Fitting a nanobody to the strands and loops of a bacterial toxin

How does a protein grip a surface that is partly oily and partly charged? Nonpolar side chains gain from being covered, while charges and backbone groups give up their water reluctantly. Our target, a toxin from Coriobacteriales, poses this problem with hydrophobic strands beside an acidic loop, and our binder is a nanobody. Every structure and outcome here comes from a computer model, with nothing measured.

Here is the target: MVKVHDRVTKRHPELSVAGIRRAWDNRVAMALRETSEQDFYIAIGFDDRGRELEMVSVVEDDGTILIFHAMTPPSKKTLFELGIRGGSR

And here is the starting nanobody: QVQLVESGGGLVQAGGSLRLSCAASGFTGSIALAAWYRQAPGKEREWVAAINGRDGGTRYADSVKGRFTISRDNAKNTVYLQMNSLKPEDTAVYYCNVWIKLPSGLVYDYWGQGTQVTVSA

Predicted complex (target, then binder):
């Protein structure tokens, strides 16, 4: 199951849970960010209104994919890390 | 190109066992995460089990905990689901989902075609 942390939509009231889940399900790019404690997955996708979202998730112990960060537009750092710009711009 | 081939499904009586396999080929890099999902007729696809590619940690849905075991064989790039003490409610099409990390650091997920498991009373 894909869940969106409550604080994501509190911080970004223009985003909806359903839109974020749709962007995750239709990811155009994703990368693994390894940390000492757990793995984070950074992804780019489009919500149901066509907005490009950056998202960060973790896989919880019950198999839930928890999206705890989402924003639009994606940061330049995220686009560069995922190679979506491919060094353009 | 990445291919996932699922096998091991079939018809089994309640209390029986099956072992599902998901053989991954055609990639460079590593498996970051592998998971099994299932979908019964008229129901949404549900997560069953997962294995972390980095540390080998396993996770299970409560409905299968203690009966199912996920594992992998790195030499064969194959993920397994050992299903013991099977029940009629385990009847579903089972899908493997494999997240592959390329040397670039990019991650792509792939789905198998599904294998039918039918558990008779």
């Amino acid at each position: 199951m894909v869940k969106v942390h409550d604080r994501v939509t509190k911080r970004h009231p223009e985003l909806s849970v359903a839109g974020i889940r749709r962007a995750w399900d239709n990811r155009v790019a994703m990368a693994l960010r390894e940390t000492s404690e757990q793995d984070f997955y950074i992804a780019i996708g489009f919500d149901d209104r066509g907005r490009e979202l950056e998202m960060v998730s973790v896989v919880e112990d019950d198999g839930t994919i928890l999206i705890f960060h989402a924003m639009t537009p994606p940061s330049k750092k995220t686009l560069f890390e995922l190679g979506i710009r491919g060094g353009s711009r | 190109q990445v291919q996932l081939v699922e096998s091991g499904g079939g018809l089994v009586q309640a209390g029986g066992s099956l072992r599902l396999s998901c053989a991954a080929s055609g990639f460079t890099g590593s498996i970051a995460l592998a998971a099994w999902y299932r979908q019964a007729p008229g129901k949404e696809r549900e997560w069953v089990a997962a294995i972390n590619g980095r540390d080998g940690g396993t996770r299970y849905a409560d409905s299968v905990k203690g009966r199912f075991t996920i594992s992998r064989d790195n030499a064969k790039n194959t993920v397994y689901l050992q299903m013991n003490s099977l029940k009629p409610e385990d009847t579903a099409v089972y899908y493997c989902n494999v997240w592959i990390k390329l040397p670039s650091g990019l991650v792509y997920d792939y789905w198998g075609q599904g294998t039918q498991v039918t558990v008779s009373a």

Numbering runs sequentially along each chain, without an antibody scheme. Each round mutates the best binder so far, which we call the parent.

We begin with isoleucine in place of Arg59, in CDR2, and against the parent the prediction is a tie. Arginine makes a salt bridge to target Asp61 and a hydrogen bond to the backbone of target Glu60. Isoleucine simply rests against that loop, so those polar links seem replaceable.

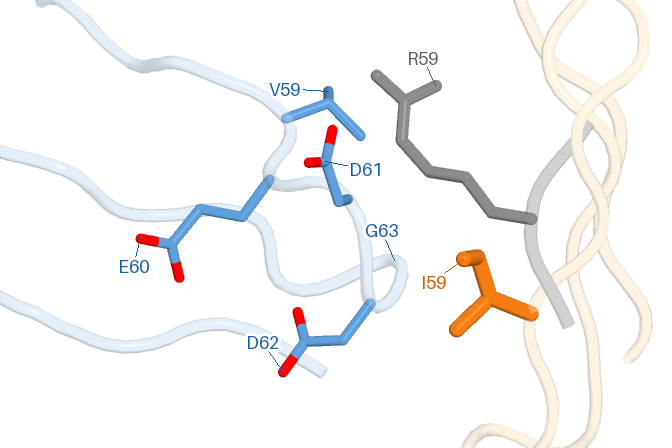
Isoleucine (new, orange) in place of Arg59 (old, gray), with target residues Val59 to Gly63 in blue. In every panel, a dashed line is a polar contact in that particular model; only those that persist from model to model count as bonds in the text.

With tyrosine in place of Leu33 in CDR1 and threonine in place of Asp109 in CDR3, the binder is expected to keep the parent's affinity. Tyrosine meets target Val59 and Ile65, while the salt bridge from position 109 to target Arg27 becomes a hydrogen bond. The pose shifts, and the binder's Trp47 leaves the acidic loop. Gains and losses may cancel, and the parent stays.

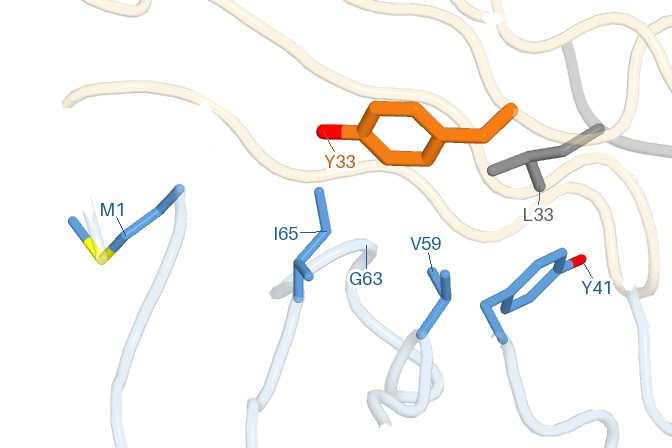
Tyrosine in place of Leu33, with target Tyr41, Val59 and Ile65.

For histidine in place of Arg59, predicted affinity is similar to the parent's. Histidine trades the salt bridge with target Asp61 for a hydrogen bond to its backbone, again suggesting that the charge is optional. We keep the parent.

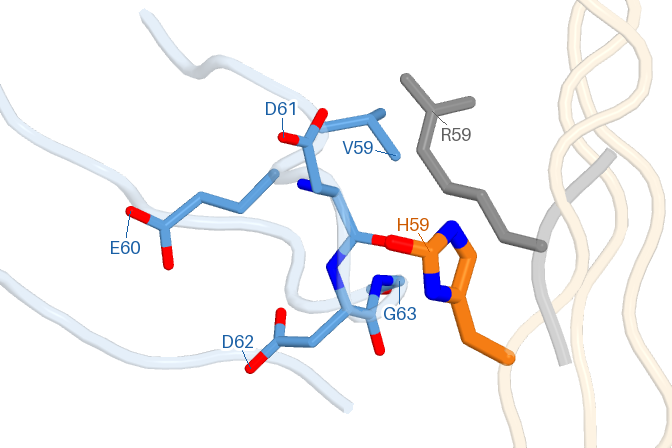
Histidine in place of Arg59, with target Glu60, Asp61 and Asp62.

Asparagine in place of Gly105, in CDR3, probably tightens binding, the model says. Glycine only grazes target Ala31 and Leu32, whereas asparagine forms a backbone-to-backbone hydrogen bond with that leucine. Glycine has the same backbone groups, so perhaps the less flexible residue helps hold them in position. This variant becomes the parent.

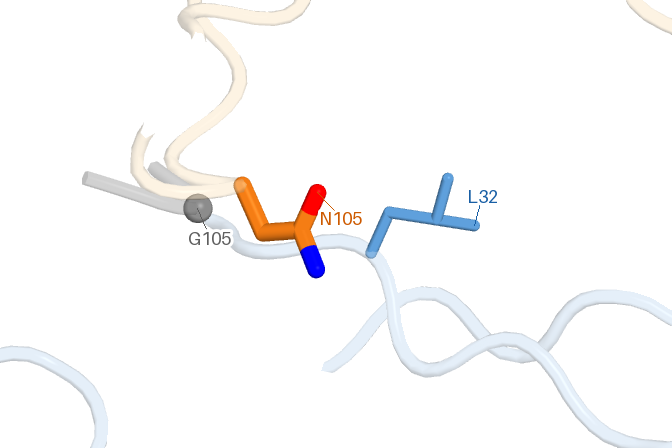
Asparagine in place of Gly105, with target Leu32.

The next round puts alanine in place of Leu102 and methionine in place of Leu106, both in CDR3. By the model's reckoning this is a stronger binder, and both mutations carry forward. Position 102 has no lasting target contact either way, and methionine lies against target Leu82 as leucine does. The binder's Arg59 gains a hydrogen bond to the backbone of target Asp61, but we cannot credit either mutation alone.

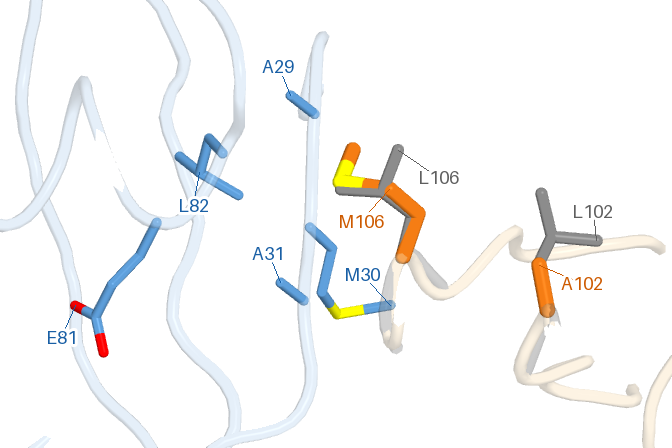
Methionine in place of Leu106 and alanine in place of Leu102, with target Met30, Ala31 and Leu82.

Set aspartate in place of Leu33 against the parent, and the predicted advantage goes heavily to the parent. Leucine just brushes target Val59, and aspartate just brushes target Tyr41. The binder's Arg54 and Arg59 both lose hydrogen bonds to target backbone. Since tyrosine is tolerated here in an earlier pair, the likely trouble is a charge in nonpolar surroundings.

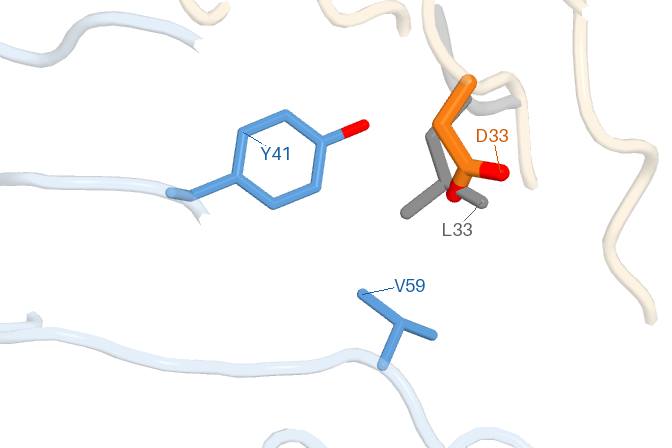
Aspartate in place of Leu33, with target Tyr41 and Val59.

With lysine in place of Val107 and glycine in place of Asp109, the binder is predicted to lose much of its affinity. In the parent's CDR3, Val107 pairs its backbone with target Met30 and nestles among that residue, Ala31, Leu32 and Tyr41, while the binder's Asp109 bridges to target Arg27. The variant cannot be placed reliably. Either a charge on the oily patch or the missing salt bridge could be responsible.

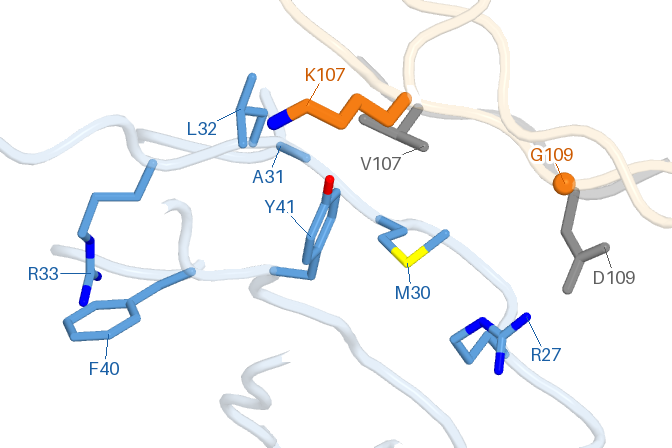
Lysine in place of Val107 and glycine in place of Asp109, overlaid on the parent's pose, with target Arg27, Met30 and Leu32.

For methionine in place of Arg54 with valine in place of Trp99, computed affinity is far lower than the parent's, and no trustworthy pose emerges. Arg54, in CDR2, forms a salt bridge with target Asp39. Trp99, in CDR3, spreads across target Trp24, Met30, Tyr41, Val59 and Ile65. Valine is presumably too small to cover that surface, though this round does not separate the mutations.

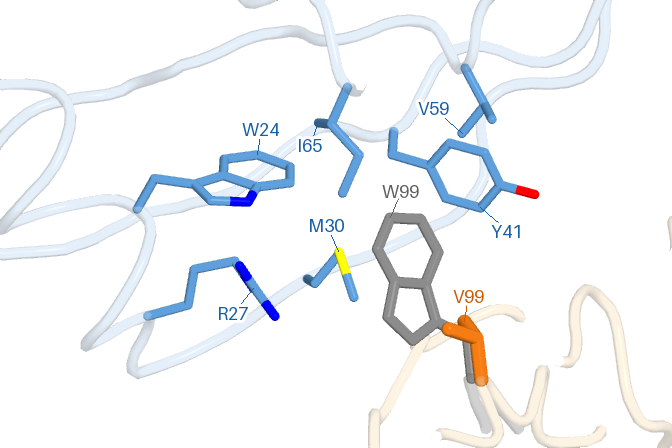
Valine in place of Trp99, overlaid on the parent's pose, with target Trp24, Met30, Tyr41 and Ile65.

Tyrosine in place of Met106 probably leaves a looser grip, according to the prediction. The ring keeps contact with target Leu82 and reaches its neighbour Gly83, but the pose moves and the binder's Arg59 loses its hydrogen bond to target Asp61. A bulky, rigid ring may fit only by displacing the binder.

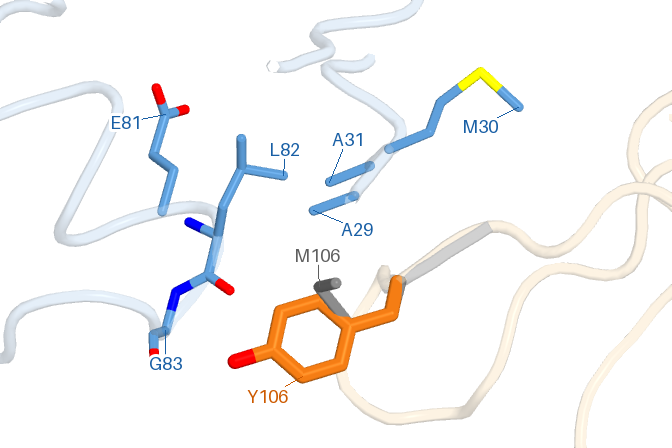
Tyrosine in place of Met106, with target Leu82 and Gly83.

Alanine in place of Met106 is, by the model's reckoning, a weaker binder than the parent. It falls short of target Leu82 and only skims target Met30 and Ala31. This position seems to need both reach and flexibility, so methionine stays.

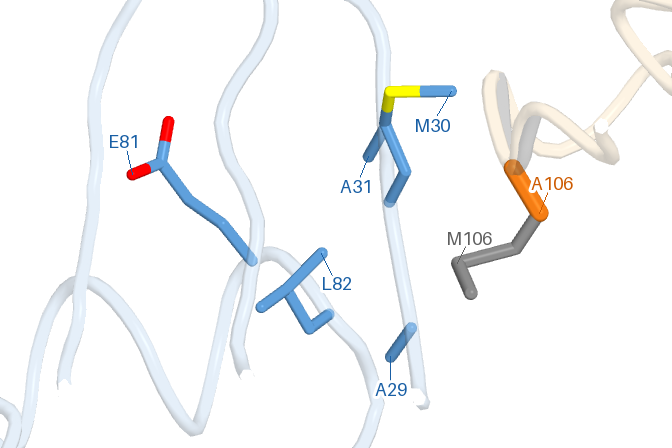
Alanine in place of Met106, with target Met30, Ala31 and Leu82.

Now compare asparagine in place of both Arg59 and Val107 with the parent: the computed advantage is the parent's. The binder repositions, with Asn59 touching target Met1 instead of Asp61. Asn107 moves its backbone pairing from target Met30 to Leu32 and gives up valine's other packing partners. A polar amide plausibly suits that patch poorly, although the two mutations are entangled.

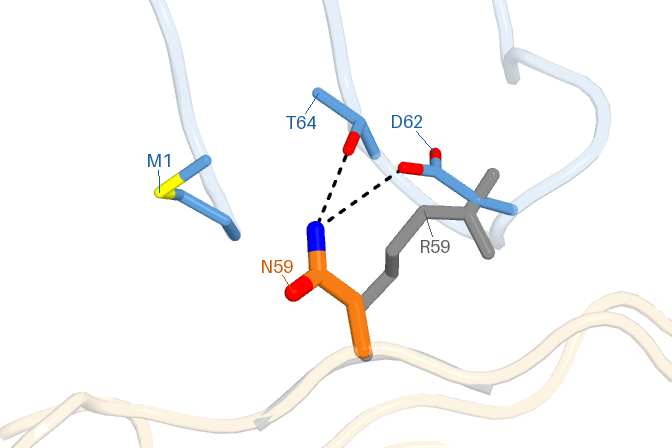
Asparagine in place of Arg59, with the parent overlaid on the new pose, beside target Met1, Asp62 and Thr64.

Phenylalanine in place of Val107 is expected to cost a great deal of affinity. Valine fits among target Met30, Ala31, Leu32 and Tyr41, whereas the variant finds no dependable pose. Both side chains are hydrophobic, so size or shape is the likely limit.

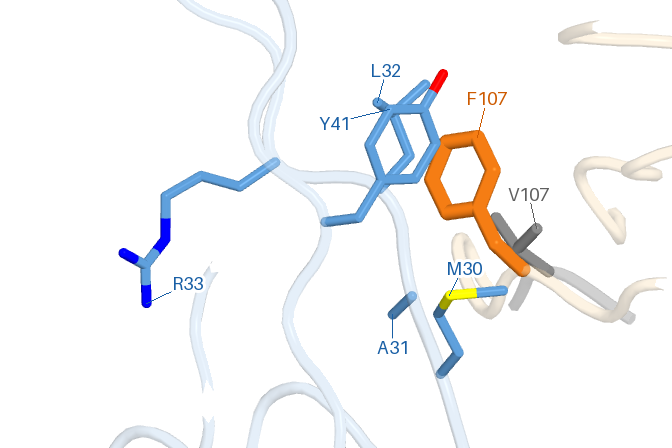
Phenylalanine in place of Val107, overlaid on the parent's pose, with target Met30, Leu32 and Tyr41.

For isoleucine in place of Ala32 in CDR1, with lysine in place of Asp55 in CDR2, predicted affinity is higher, and we have a new parent. Isoleucine packs against target Tyr41, which alanine hardly reaches. Lysine meets target Asp61 where aspartate has no steady partner, and a positive charge should suit that acidic loop. The pose also shifts, bringing the binder's Leu33 onto target Gly63 and Ile65, and framework Trp47 from the loop onto target Met1. Either mutation could drive the gain.

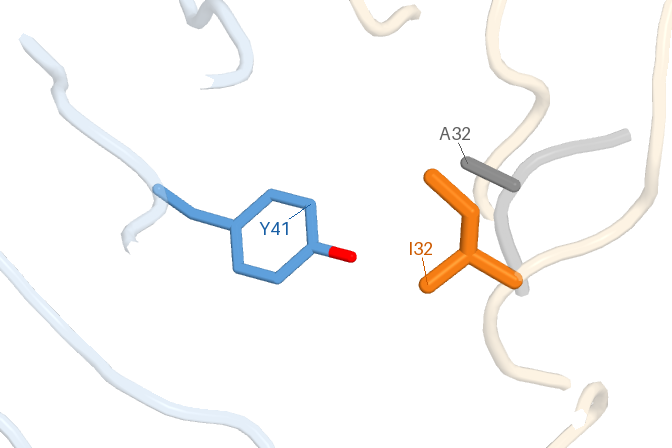
Isoleucine in place of Ala32, with target Tyr41.

Phenylalanine in place of Asn52, in CDR2, probably leaves binding much weaker, the model tells us. Asparagine hydrogen-bonds to the backbone of target Glu60. The ring lies along target Asp61 to Gly63 but cannot supply that bond, and the binder's Lys55 contact and Gly57 backbone bond with target Asp61 are lost too. Extra packing apparently cannot replace this polar network.

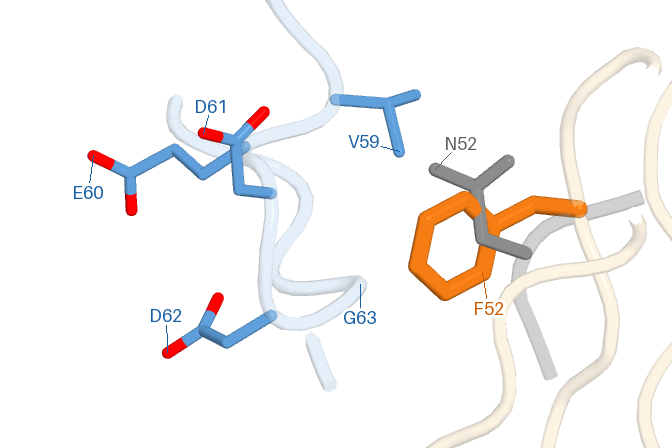
Phenylalanine in place of Asn52, with target residues Val59 to Gly63.

Asparagine in place of Arg54 gives, as modelled, about as good a binder as the parent, which we retain. The salt bridge to target Asp39 disappears and asparagine finds no regular partner, so that bridge seems to contribute little.

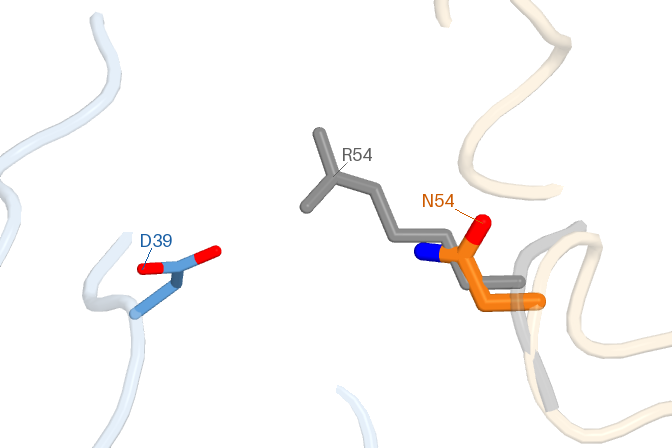
Asparagine in place of Arg54, with target Asp39.

Take phenylalanine in place of Asn52 together with arginine in place of Lys101, and the prediction strongly favors the parent. Arginine, in CDR3, leans on target Leu32 as lysine does. Phenylalanine again forfeits the bond to target Glu60, and the binder's Leu33 and Trp47 lose their packing. Its result alone suggests that phenylalanine is enough to explain the drop.

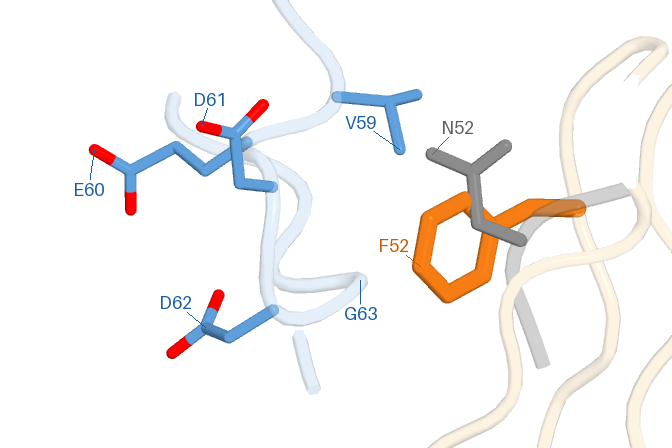
Phenylalanine in place of Asn52 in the double variant, with target residues Val59 to Gly63.

With serine in place of Arg59, the binder is predicted to gain affinity, and we adopt the mutation. In the current pose, arginine forms a salt bridge with target Asp62 but also sits near the positive target Lys3. Serine keeps the backbone pairing with that aspartate and adds a hydrogen bond from its hydroxyl to the same residue's backbone. That bond and relief from repulsion may explain the gain; the earlier ties here belong to a different pose.

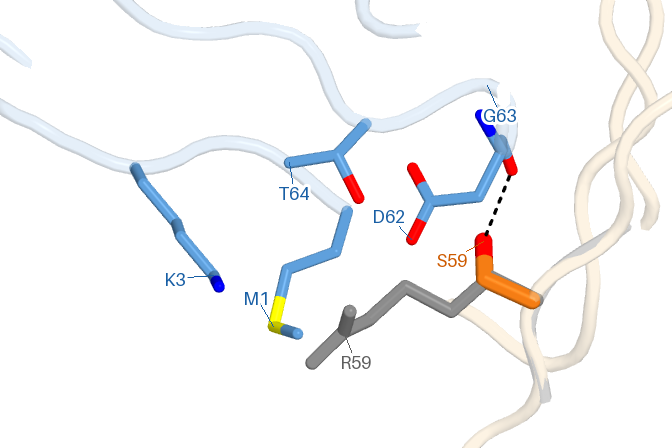
Serine in place of Arg59, with target Met1, Lys3 and Asp62.

Serine in place of Ile32 probably leaves modelled binding about as tight, and the parent stands. Serine scarcely reaches target Tyr41, so isoleucine's packing there looks dispensable. That hints, without proof, that Lys55 matters more in their shared round.

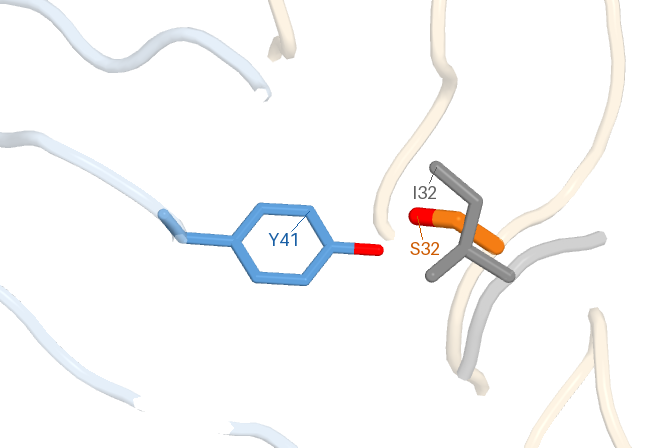
Serine in place of Ile32, with target Tyr41.

The best design overall therefore carries Ile32, Lys55, Ser59, Ala102, Asn105 and Met106, and it is predicted to bind far better than the starting nanobody.

Here is its sequence: QVQLVESGGGLVQAGGSLRLSCAASGFTGSIILAAWYRQAPGKEREWVAAINGRKGGTSYADSVKGRFTISRDNAKNTVYLQMNSLKPEDTAVYYCNVWIKAPSNMVYDYWGQGTQVTVSA

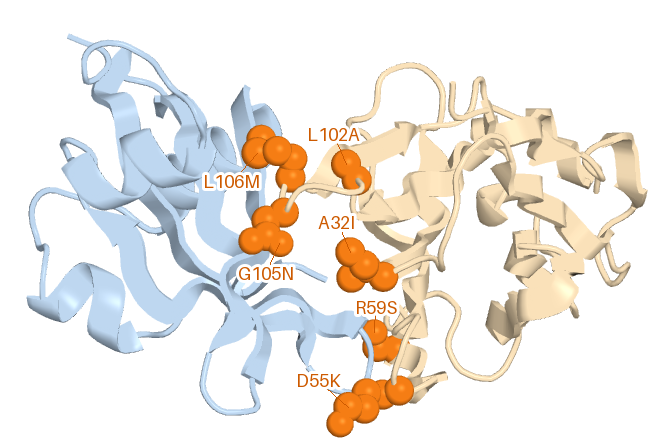
The final complex, with the target pale blue, the binder pale orange and side chains that differ from the start as orange spheres.

So what does this target want? On its hydrophobic face, the predictions favor a CDR3 with a broad aromatic at 99, a compact valine at 107 and a flexible nonpolar side chain at 106 reaching target Leu82, with Asn105 and Val107 pairing to the target's backbone. At the acidic loop, they favor small hydrogen-bonding side chains at binder positions 52 and 59, and possibly a positive charge at 55. Binder positions 32 and 54 look permissive. The predictions argue against a negative charge at 33, aromatic rings at 52, 106 or 107, and trimming 106 to alanine. Less certainly, because those mutations come in pairs, they also argue against shrinking Trp99 or making position 107 polar or charged.